Target, a non-canonical purine NTP pyrophosphatase from unclassified Candidatus Saccharibacteria: MSMLLFATTNSRKITEANATLSDYDIVVEPIKLDIDEIQHRDPAEIAKAKARSAYKVINKPVVVSDTSWSIPALGGFPGGYMKDVSAWFKPSDWTSLMADKQDRTINCHEHIAYFDGEQLQHFESTYKGVIINEARGIVSEDESIEQVAILYGDKTMAEQKSDGGIASAGEVLEHWRQFGEWYSNLA

Starting minibinder, 67 residues: MSEIEKILKEAEELPPEFLELYLKLFEIAKKRVKEHGESEEKSVEFARFVLIIAKYAAEIAEEKARQ

Predicted starting complex, target first:
Amino acid sequence: MSMLLFATTNSRKITEANATLSDYDIVVEPIKLDIDEIQHRDPAEIAKAKARSAYKVINKPVVVSDTSWSIPALGGFPGGYMKDVSAWFKPSDWTSLMADKQDRTINCHEHIAYFDGEQLQHFESTYKGVIINEARGIVSEDESIEQVAILYGDKTMAEQKSDGGIASAGEVLEHWRQFGEWYSNLA
Amino acid sequence: MSEIEKILKEAEELPPEFLELYLKLFEIAKKRVKEHGESEEKSVEFARFVLIIAKYAAEIAEEKARQ
């Protein structure tokens, strides 16, 4: 069983990572770091810079994650600005922005970056979903978009997390499977 | 001309669908500033922030159209 530091305070991301990575005999342990995130158009560059910054602080192999959302009917908004938008958007703001849009597509982009001082590695997966017109589920942290986004099944992401935790469907955990496969072969 | 008026004038240069996006985002920002009792300076900061986002969205849409 391999132990790896995961620089995050997001309990759901920790649970998701460990639920998936257990298949590879990998356990991530959270570590809270005060890391300034860069602003960049490309979320992959944000994730990679985050991994380098985390390593610089702890001088140990580390993995990070970054989640962004894009809405094609809004030109890809919010994209790399999701963290900024999360500070002020209520569920009603999402439904208001989408009220007159026929294309209800939303994409969830999950990024993982790993850095051990020598090797920087990045993985990403995109999960296509639908924005609904009525918020459902309980708000957590900066997660109001999860109250209006369905990525699989017929429940919003907020509802699915409330119903007993992490969705077990492979459709939204592929980025961790990619990492687990790679990391288990690194050793 | 006020700083908000300068920002709105800049926004008029966006493609029409992204100007519509900007205006919706700007109304959201006004609502949040009003709810939190924040300063005129914060209102200007929010207006410029949402302009940057709308310009970015327009650039991405243009890039995809060329593929």
């Amino acid at each position: 069983m391999s132990m790896l530091l995961f620089a995050t305070t997001n309990s759901r991301k920790i649970t998701e990572a460990n639920a998936t990575l257990s298949d590879y005999d990998i356990v991530v342990e959270p570590i809270k770091l005060d890391i300034d995130e860069i602003q960049h158009r490309d979320p992959a560059e944000i994730a990679k810079a985050k991994a380098r910054s985390a390593y610089k602080v702890i001088n140990k192999p580390v993995v990070v994650s970054d989640t962004s959302w894009s809405i094609p009917a809004l030109g890809g908004f919010p994209g790399g600005y999701m963290k900024d938008v999360s500070a002020w958007f209520k569920p009603s703001d999402w439904t208001s922005l989408m009220a007159d849009k026929q294309d209800r597509t939303i994409n969830c982009h999950e990024h993982i970056a790993y850095f051990d001082g020598e090797q920087l590695q990045h993985f990403e997966s995109t999960y296509k979903g639908v924005i609904i017109n009525e918020a459902r589920g309980i708000v957590s942290e900066d997660e109001s978009i999860e109250q209006v986004a369905i990525l699989y099944g017929d429940k919003t992401m907020a509802e699915q997390k409330s119903d007993g935790g992490i969705a077990s469907a492979g459709e939204v955990l592929e980025h961790w499977r990619q990492f687990g496969e790679w990391y288990s072969n690194l050793a | 001309m006020s700083e908000i008026e300068k920002i709105l004038k800049e926004a008029e240069e966006l493609p029409p669908e992204f100007l519509e996006l900007y205006l919706k985002l700007f109304e959201i920002a006004k609502k949040r500033v009003k709810e939190h009792g924040e300063s005129e300076e914060k209102s200007v900061e929010f207006a410029r922030f949402v302009l940057i986002i709308a310009k970015y969205a327009a650039e991405i849409a243009e890039e995809k159209a060329r593929q």

The site on the target combines loop residues (Leu74, Gly75, Gly76, Phe77, Tyr81, Phe89) with helical Trp88 and Leu97. Alongside this largely nonpolar surface lie its charged Arg41, Asp84, Lys90, Asp93, Asp100 and Lys101. The binder faces the site with helices 2 and 3.

All structures and binding outcomes here are computed, not measured. Each mutant carries substitutions in the binder and is compared with the template, the best design up to that point.

## Mutant 1: Ile28Glu

Ile28, on helix 2, rests against the target's Phe89, Asp93 and Leu97. Replacing it with glutamate is predicted to be severely damaging. No reliable binding arrangement emerges, plausibly because a carboxylate is costly to bury between nonpolar side chains and would also repel Asp93.

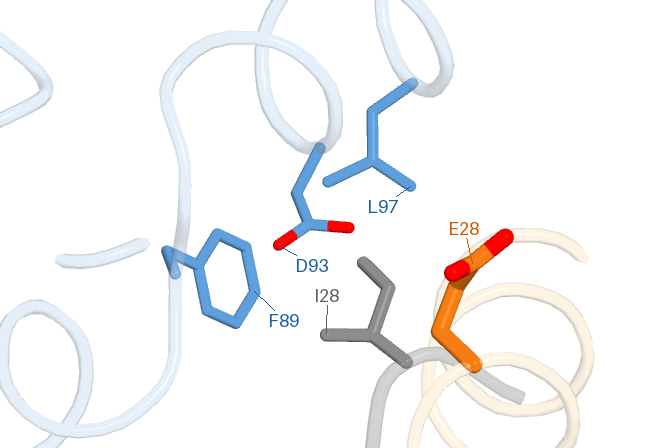
Ile28Glu beside target Phe89, Asp93 and Leu97, with the old side chain in gray, the new one in orange and target residues in blue. Throughout, dashed lines are the polar contacts of just the one model drawn; the text counts only contacts that most of the models share.

## Mutant 2: Glu35Trp and Phe46Met

Glu35 on helix 2 forms a salt bridge with target Lys90, while Phe46 on helix 3 leans on target Trp88. The mutant ranks far higher and becomes the template.

Neither new side chain holds a steady contact, but binder Ala29 and Val33 now meet Trp88, and binder Arg32 moves its hydrogen bond from the Trp88 backbone to target Ser92. Removing the rigid phenyl ring may let helix 2 settle closer, although the two substitutions cannot be separated here.

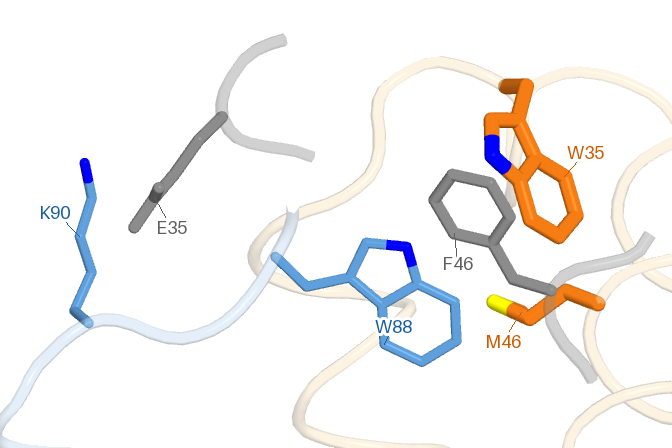
Phe46Met and Glu35Trp with target Trp88 and Lys90.

## Mutant 3: Phe49Met and Ala61Ser

On helix 3, Phe49 lies against target Tyr81, Asp84 and Trp88, and Ala61 grazes target Gly75. The predicted effect is negative. Met49 retains only Asp84, Ser61 has no lasting partner, and binder Phe18 and Ile60 leave Gly75. A flexible chain may be a poor replacement for a broad ring among aromatic neighbours, though the serine could contribute too.

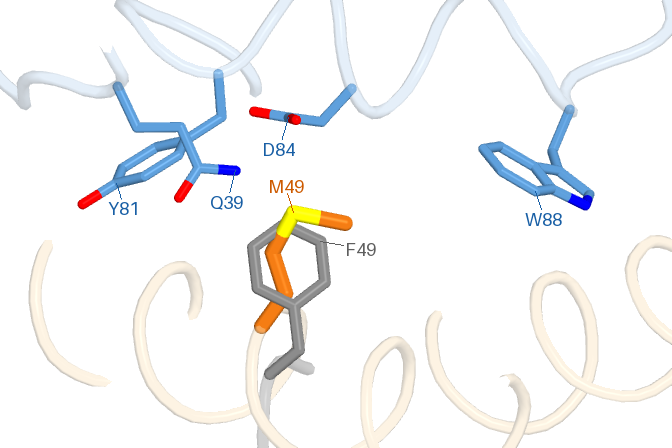
Phe49Met among target Gln39, Tyr81, Asp84 and Trp88.

## Mutant 4: Glu59Tyr

Glu59 on helix 3 pairs its charge with target Arg41. Tyrosine here is expected to reduce affinity. It only brushes the arginine, so the likely cost is a salt bridge lost with little in return.

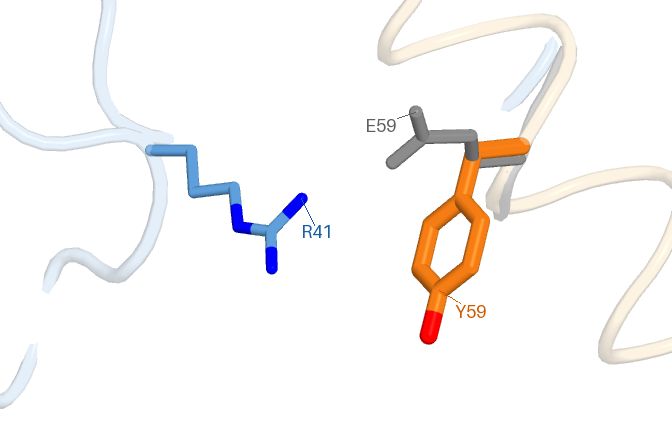
Glu59Tyr next to target Arg41.

## Mutant 5: Phe18Lys and Ala57His

Phe18 on helix 2 and Ala57 on helix 3 both cover target Gly75. Together the substitutions are predicted to impair binding sharply.

His57 hydrogen-bonds to the backbone of target Leu74 and Gly75 and lies against Gly75 and Phe77, but Lys18 finds no stable contact and binder Ile60 loses Gly75. The new hydrogen bonds may not repay the lost nonpolar cover, though either substitution could be responsible.

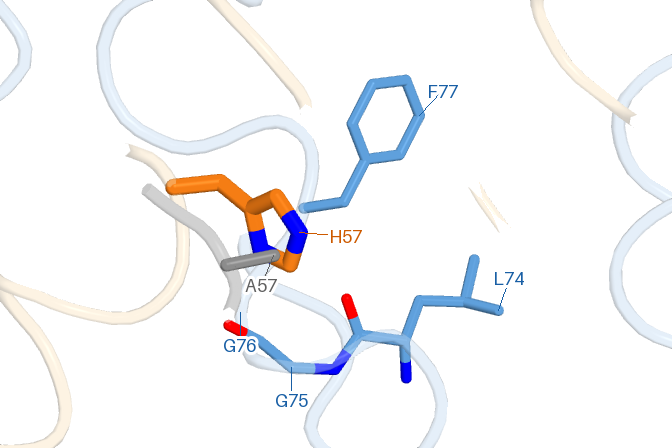
Ala57His at target Leu74, Gly75, Gly76 and Phe77.

## Mutant 6: Leu21Gly

Leu21 on helix 2 makes only glancing contact with target Leu74, Phe77 and Leu97. The glycine mutant ranks far lower, and its position on the target is uncertain. Such light contacts hardly explain so large a drop. Glycine probably destabilizes the helix as well as leaving a gap in the nonpolar face.

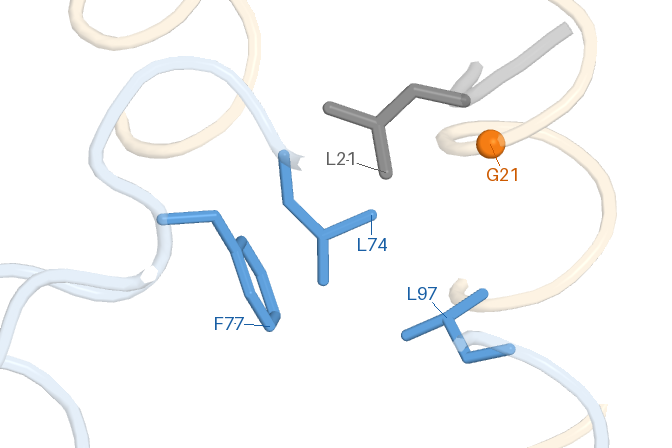
Leu21Gly near target Leu74, Phe77 and Leu97.

## Mutant 7: Leu21Tyr

The same leucine, at the edge of target Leu74, Phe77 and Leu97, now becomes tyrosine. The predicted effect is strongly negative.

Tyr21 presses on Leu74 and Leu97 and hydrogen-bonds to the Leu74 backbone, yet binder Ala57 and Ile60 come off target Gly75. The larger ring may prop helix 3 away from the loop. Taken with the glycine result, this suggests a space suited to a medium-sized aliphatic residue.

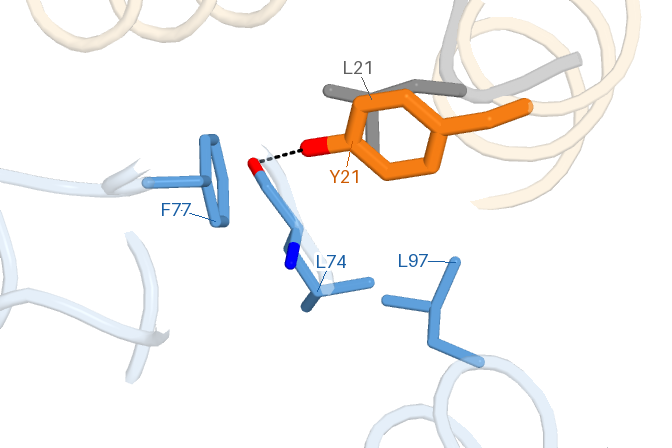
Leu21Tyr with target Leu74, Phe77 and Leu97.

## Mutant 8: Lys24Trp and Ile28Asn

On helix 2, Lys24 runs along target Leu97 and forms a salt bridge with Asp100, while Ile28 contacts target Phe89, Asp93 and Leu97. This pair is predicted to be very damaging, and no dependable complex results. As with glutamate, a polar residue at 28 probably suits the nonpolar patch poorly, but the bulky tryptophan may share the blame.

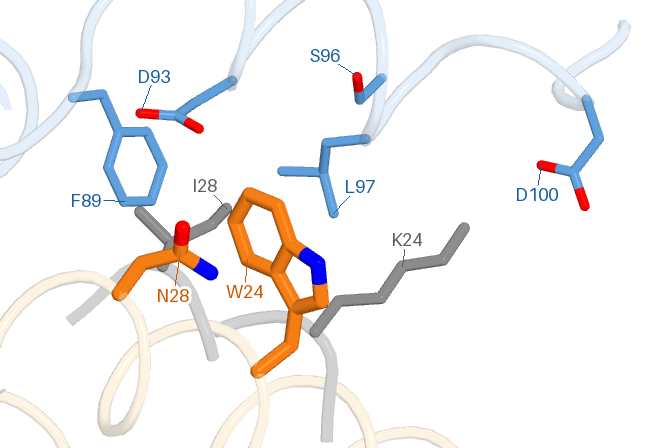
Lys24Trp and Ile28Asn facing target Phe89, Asp93, Leu97 and Asp100.

## Mutant 9: Arg32Lys and Phe49Val

Arg32 on helix 2 lies on target Trp88 and Lys90, hydrogen-bonds to Ser92 and forms a salt bridge with Asp93. Binder Phe49 meets target Tyr81, Asp84 and Trp88. Changing both is expected to reduce affinity greatly.

The binder can no longer be placed with any certainty. Lysine keeps the charge but lacks arginine's flat hydrogen-bonding group, and valine has much less reach than phenylalanine, so both contact clusters may suffer.

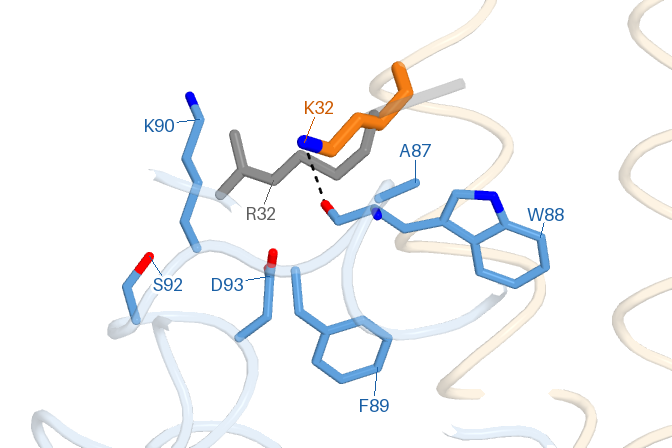
Arg32Lys alongside target Trp88, Lys90, Ser92 and Asp93.

## Mutant 10: Val50Thr and Ala57Leu

On helix 3, Val50 just reaches target Trp88, and Ala57 sits on target Gly75. The double mutant ranks lower than the template.

Leu57 extends to target Gly76 and Phe77, while Thr50 makes no steady contact. Binder Leu25 loses target Phe89, and binder Val33 loses Trp88. A hydroxyl in nonpolar surroundings at 50 could be the cost, but this pair alone cannot show that.

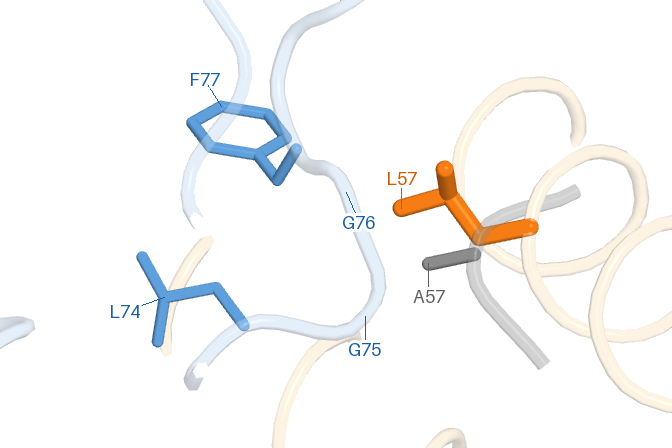
Ala57Leu by the target loop from Leu74 to Phe77.

## Mutant 11: Leu21Pro and Ile53Leu

Leu21 lightly touches target Leu74, Phe77 and Leu97, and Ile53 on helix 3 nestles against target Phe77 and Tyr81. The combination is predicted to impair binding severely, leaving no trustworthy model of the complex. Proline lacks a backbone NH and may distort helix 2. Any effect of the altered branching at 53 cannot be read separately.

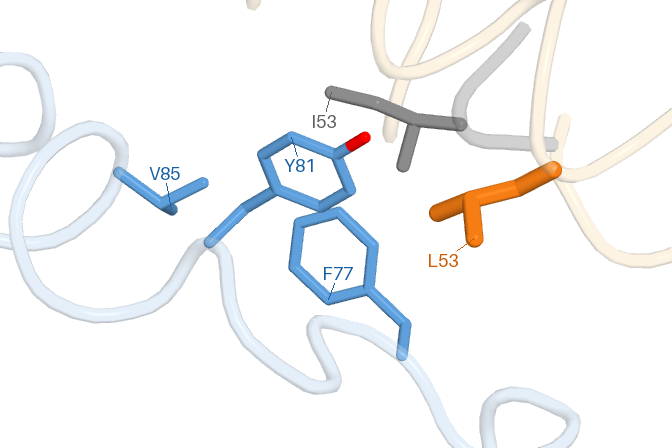
Ile53Leu with target Phe77, Tyr81 and Val85.

## Mutant 12: Ile53Met and Ala57Leu

These positions lie one turn apart, with Ile53 on target Phe77 and Tyr81 and Ala57 on target Gly75. The mutant ranks much lower.

Met53 keeps both aromatic partners and Leu57 reaches target Gly76 and Phe77, while binder Val33 and Ile60 lose their contacts. The local contacts offer no clear explanation. Perhaps two longer side chains crowd each other at Phe77, or methionine fits less snugly than isoleucine.

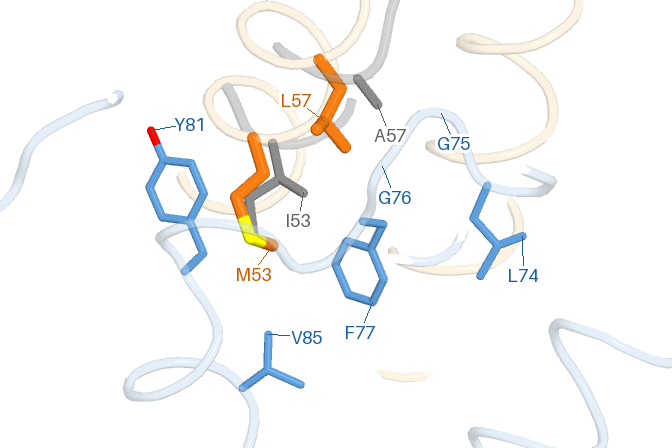
Ile53Met and Ala57Leu against target Gly75, Gly76, Phe77 and Tyr81.

## Mutant 13: Phe49His and Ile53Ala

Between them, Phe49 and Ile53 cover target Phe77, Tyr81, Asp84 and Trp88. The predicted effect of replacing both is large and negative.

The binder shifts on the target. His49 only skims target Tyr81 and Met82, Ala53 settles against those same residues, and binder Ala29 and Ala57 lose their contacts. Helix 3 seems to need nonpolar bulk in this stretch to stay seated.

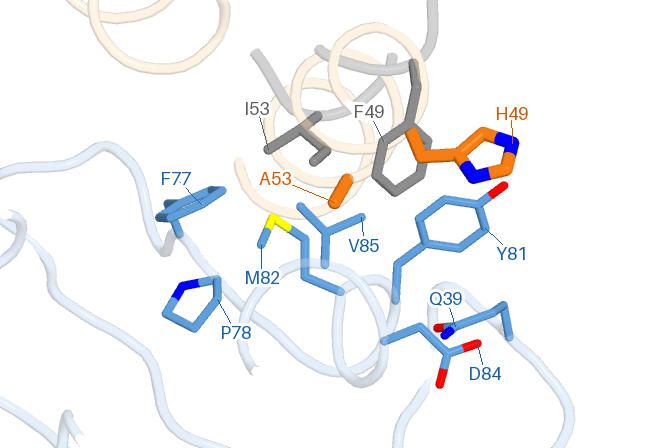
Phe49His and Ile53Ala near target Phe77, Tyr81, Met82 and Asp84.

## Mutant 14: Leu23Glu and Phe49His

Leu23 on helix 2 has no regular target contact, whereas Phe49 touches target Tyr81, Asp84 and Trp88. The pair is predicted to be highly damaging.

Glu23 stays out of the interface. His49 hydrogen-bonds to Asp84 but gives up the aromatic packing, and binder Arg32 swaps its salt bridge from target Asp93 to Glu141. A polar bond may not replace the phenyl ring's contacts, and Glu23 might also unsettle the binder's own fold.

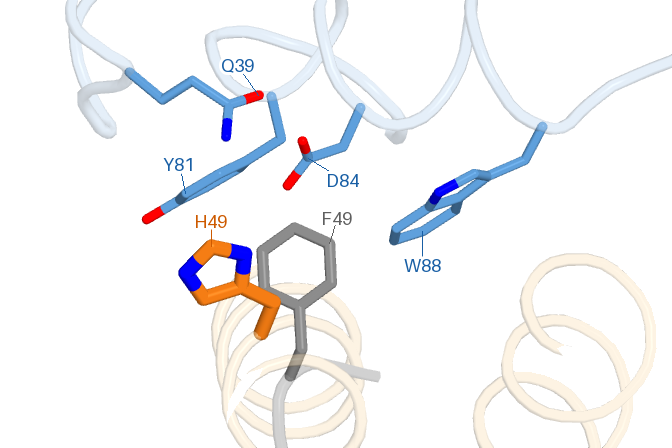
Phe49His among target Gln39, Tyr81, Asp84 and Trp88.

## Mutant 15: Trp35Glu and Tyr56Ala

Trp35 has no consistent partner. Tyr56 on helix 3 lies against target Arg41 and Tyr81 and hydrogen-bonds to the Arg41 backbone. This mutant is predicted to improve binding, and both substitutions enter the template.

Glu35, the starting residue, restores the salt bridge with target Lys90. Ala56 hardly reaches Arg41 and Tyr81, but binder Ile52 now meets Tyr81, and binder Arg32 again bonds to the backbone of target Trp88. The gain could come from the charge pair, from less crowding at 56, or from both.

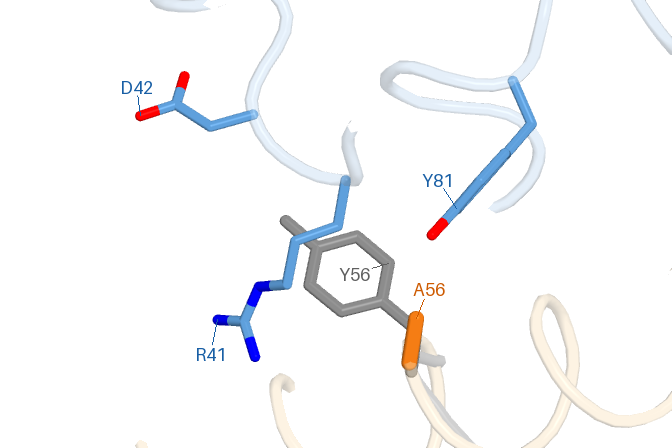
Tyr56Ala beside target Arg41, Asp42 and Tyr81.

## Mutant 16: Ala57Leu

Ala57 still rests on target Gly75, and this time it is the only residue changed. Leucine is predicted to be advantageous and is carried forward.

Leu57 covers target Gly76 and Phe77, probably filling space over the glycine-rich loop that alanine leaves open. Binder Ala56 takes over from Ile52 on target Tyr81, and binder Val50 gains target Trp88 as Arg32 and Phe49 lose it. The lower ranks of mutants 10 and 12 may therefore reflect Val50Thr and Ile53Met, or the earlier template with Trp35 and Tyr56.

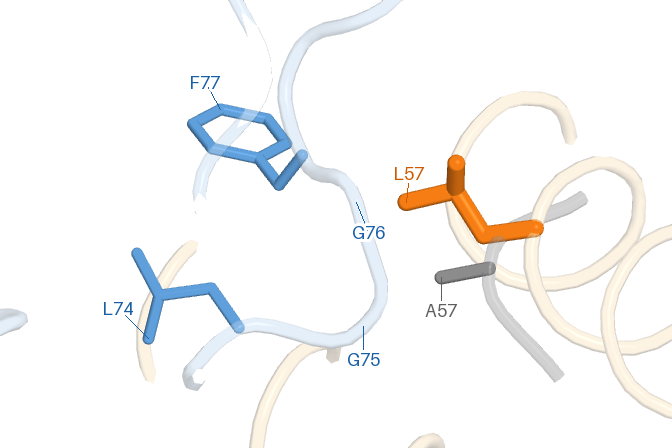
Ala57Leu with target Leu74, Gly75, Gly76 and Phe77.

## Mutant 17: Lys24Asn

Lys24 contacts target Leu97 and pairs with Asp100, while also lying near the target's positive Lys101. Asparagine is predicted to be tolerated, ranking about the same, so the template keeps lysine.

Asn24 still touches Leu97, and binder Leu21 and Arg32 gain contact with target Phe77 and Trp88, respectively. Losing an attraction and a repulsion together may roughly cancel out.

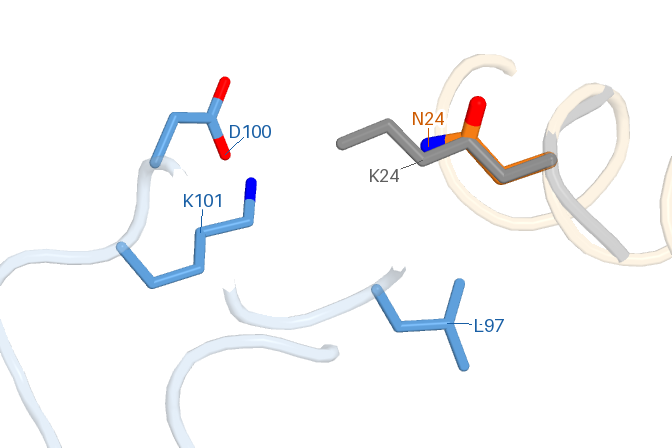
Lys24Asn near target Leu97, Asp100 and Lys101.

## Mutant 18: Ala56Met

Ala56 fits against target Arg41 and Tyr81. Methionine is expected to reduce affinity substantially. It touches the same residues, so the contacts do not account for the drop. A preference for a small side chain would fit both this result and the gain that accompanies removal of Tyr56.

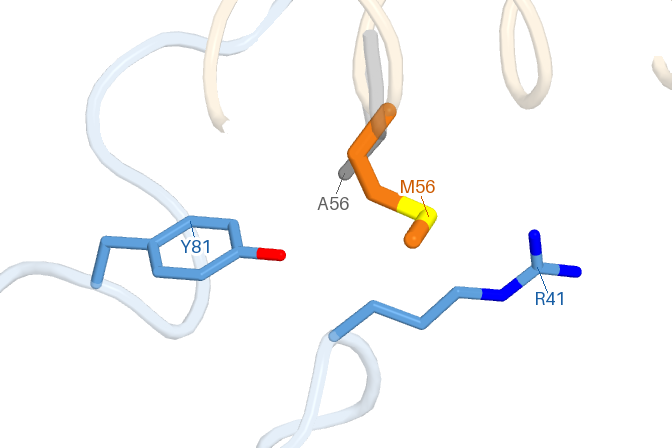
Ala56Met next to target Arg41 and Tyr81.

## The final design and what the target wants

Mutant 16 is the best overall. It differs from the start by Phe46Met, Tyr56Ala and Ala57Leu, ranks far higher, and has a confidently predicted interface.

Final sequence: MSEIEKILKEAEELPPEFLELYLKLFEIAKKRVKEHGESEEKSVEMARFVLIIAKALAEIAEEKARQ

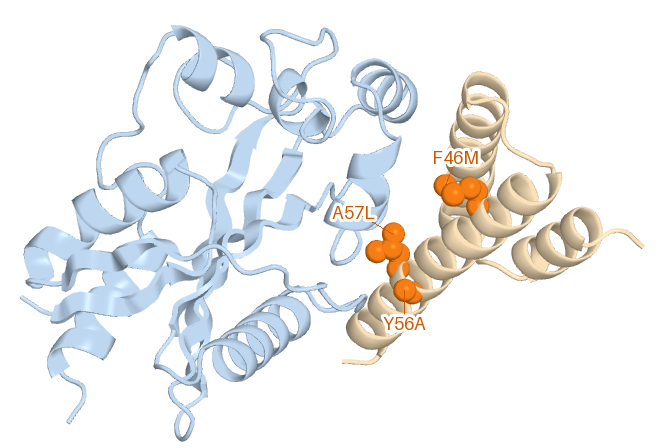
The whole final complex, with the target in pale blue, the binder in pale orange, and the side chains from Phe46Met, Tyr56Ala and Ala57Leu as orange spheres.

On binder helix 2, the predictions favor an aliphatic stripe of Leu21, Leu25 and Ile28 over target Leu74, Phe77, Phe89 and Leu97. On helix 3, they favor Phe49 and Ile53 around target Tyr81, leucine at 57 over target Gly76 and Phe77, and a small residue at 56. Binder Ala29, Met46 and Val50 give target Trp88 nonpolar company. The evidence for 46, 49, 50 and 53 comes only from paired substitutions and is less certain.

Around this core, the favored design matches charges, with binder Glu59 and Glu63 at target Arg41, binder Glu35 at target Lys90, and binder Arg32 at target Asp93. The salt bridge from binder Lys24 appears dispensable.

The predictions argue against polar or charged residues at 28, glycine, proline or tyrosine at 21, bulk at 56, and loss of the acid at 59. They also discourage trading nonpolar packing for a new hydrogen bond, since the mutants that add one at 21, 49 or 57 all lose other contacts and rank far lower.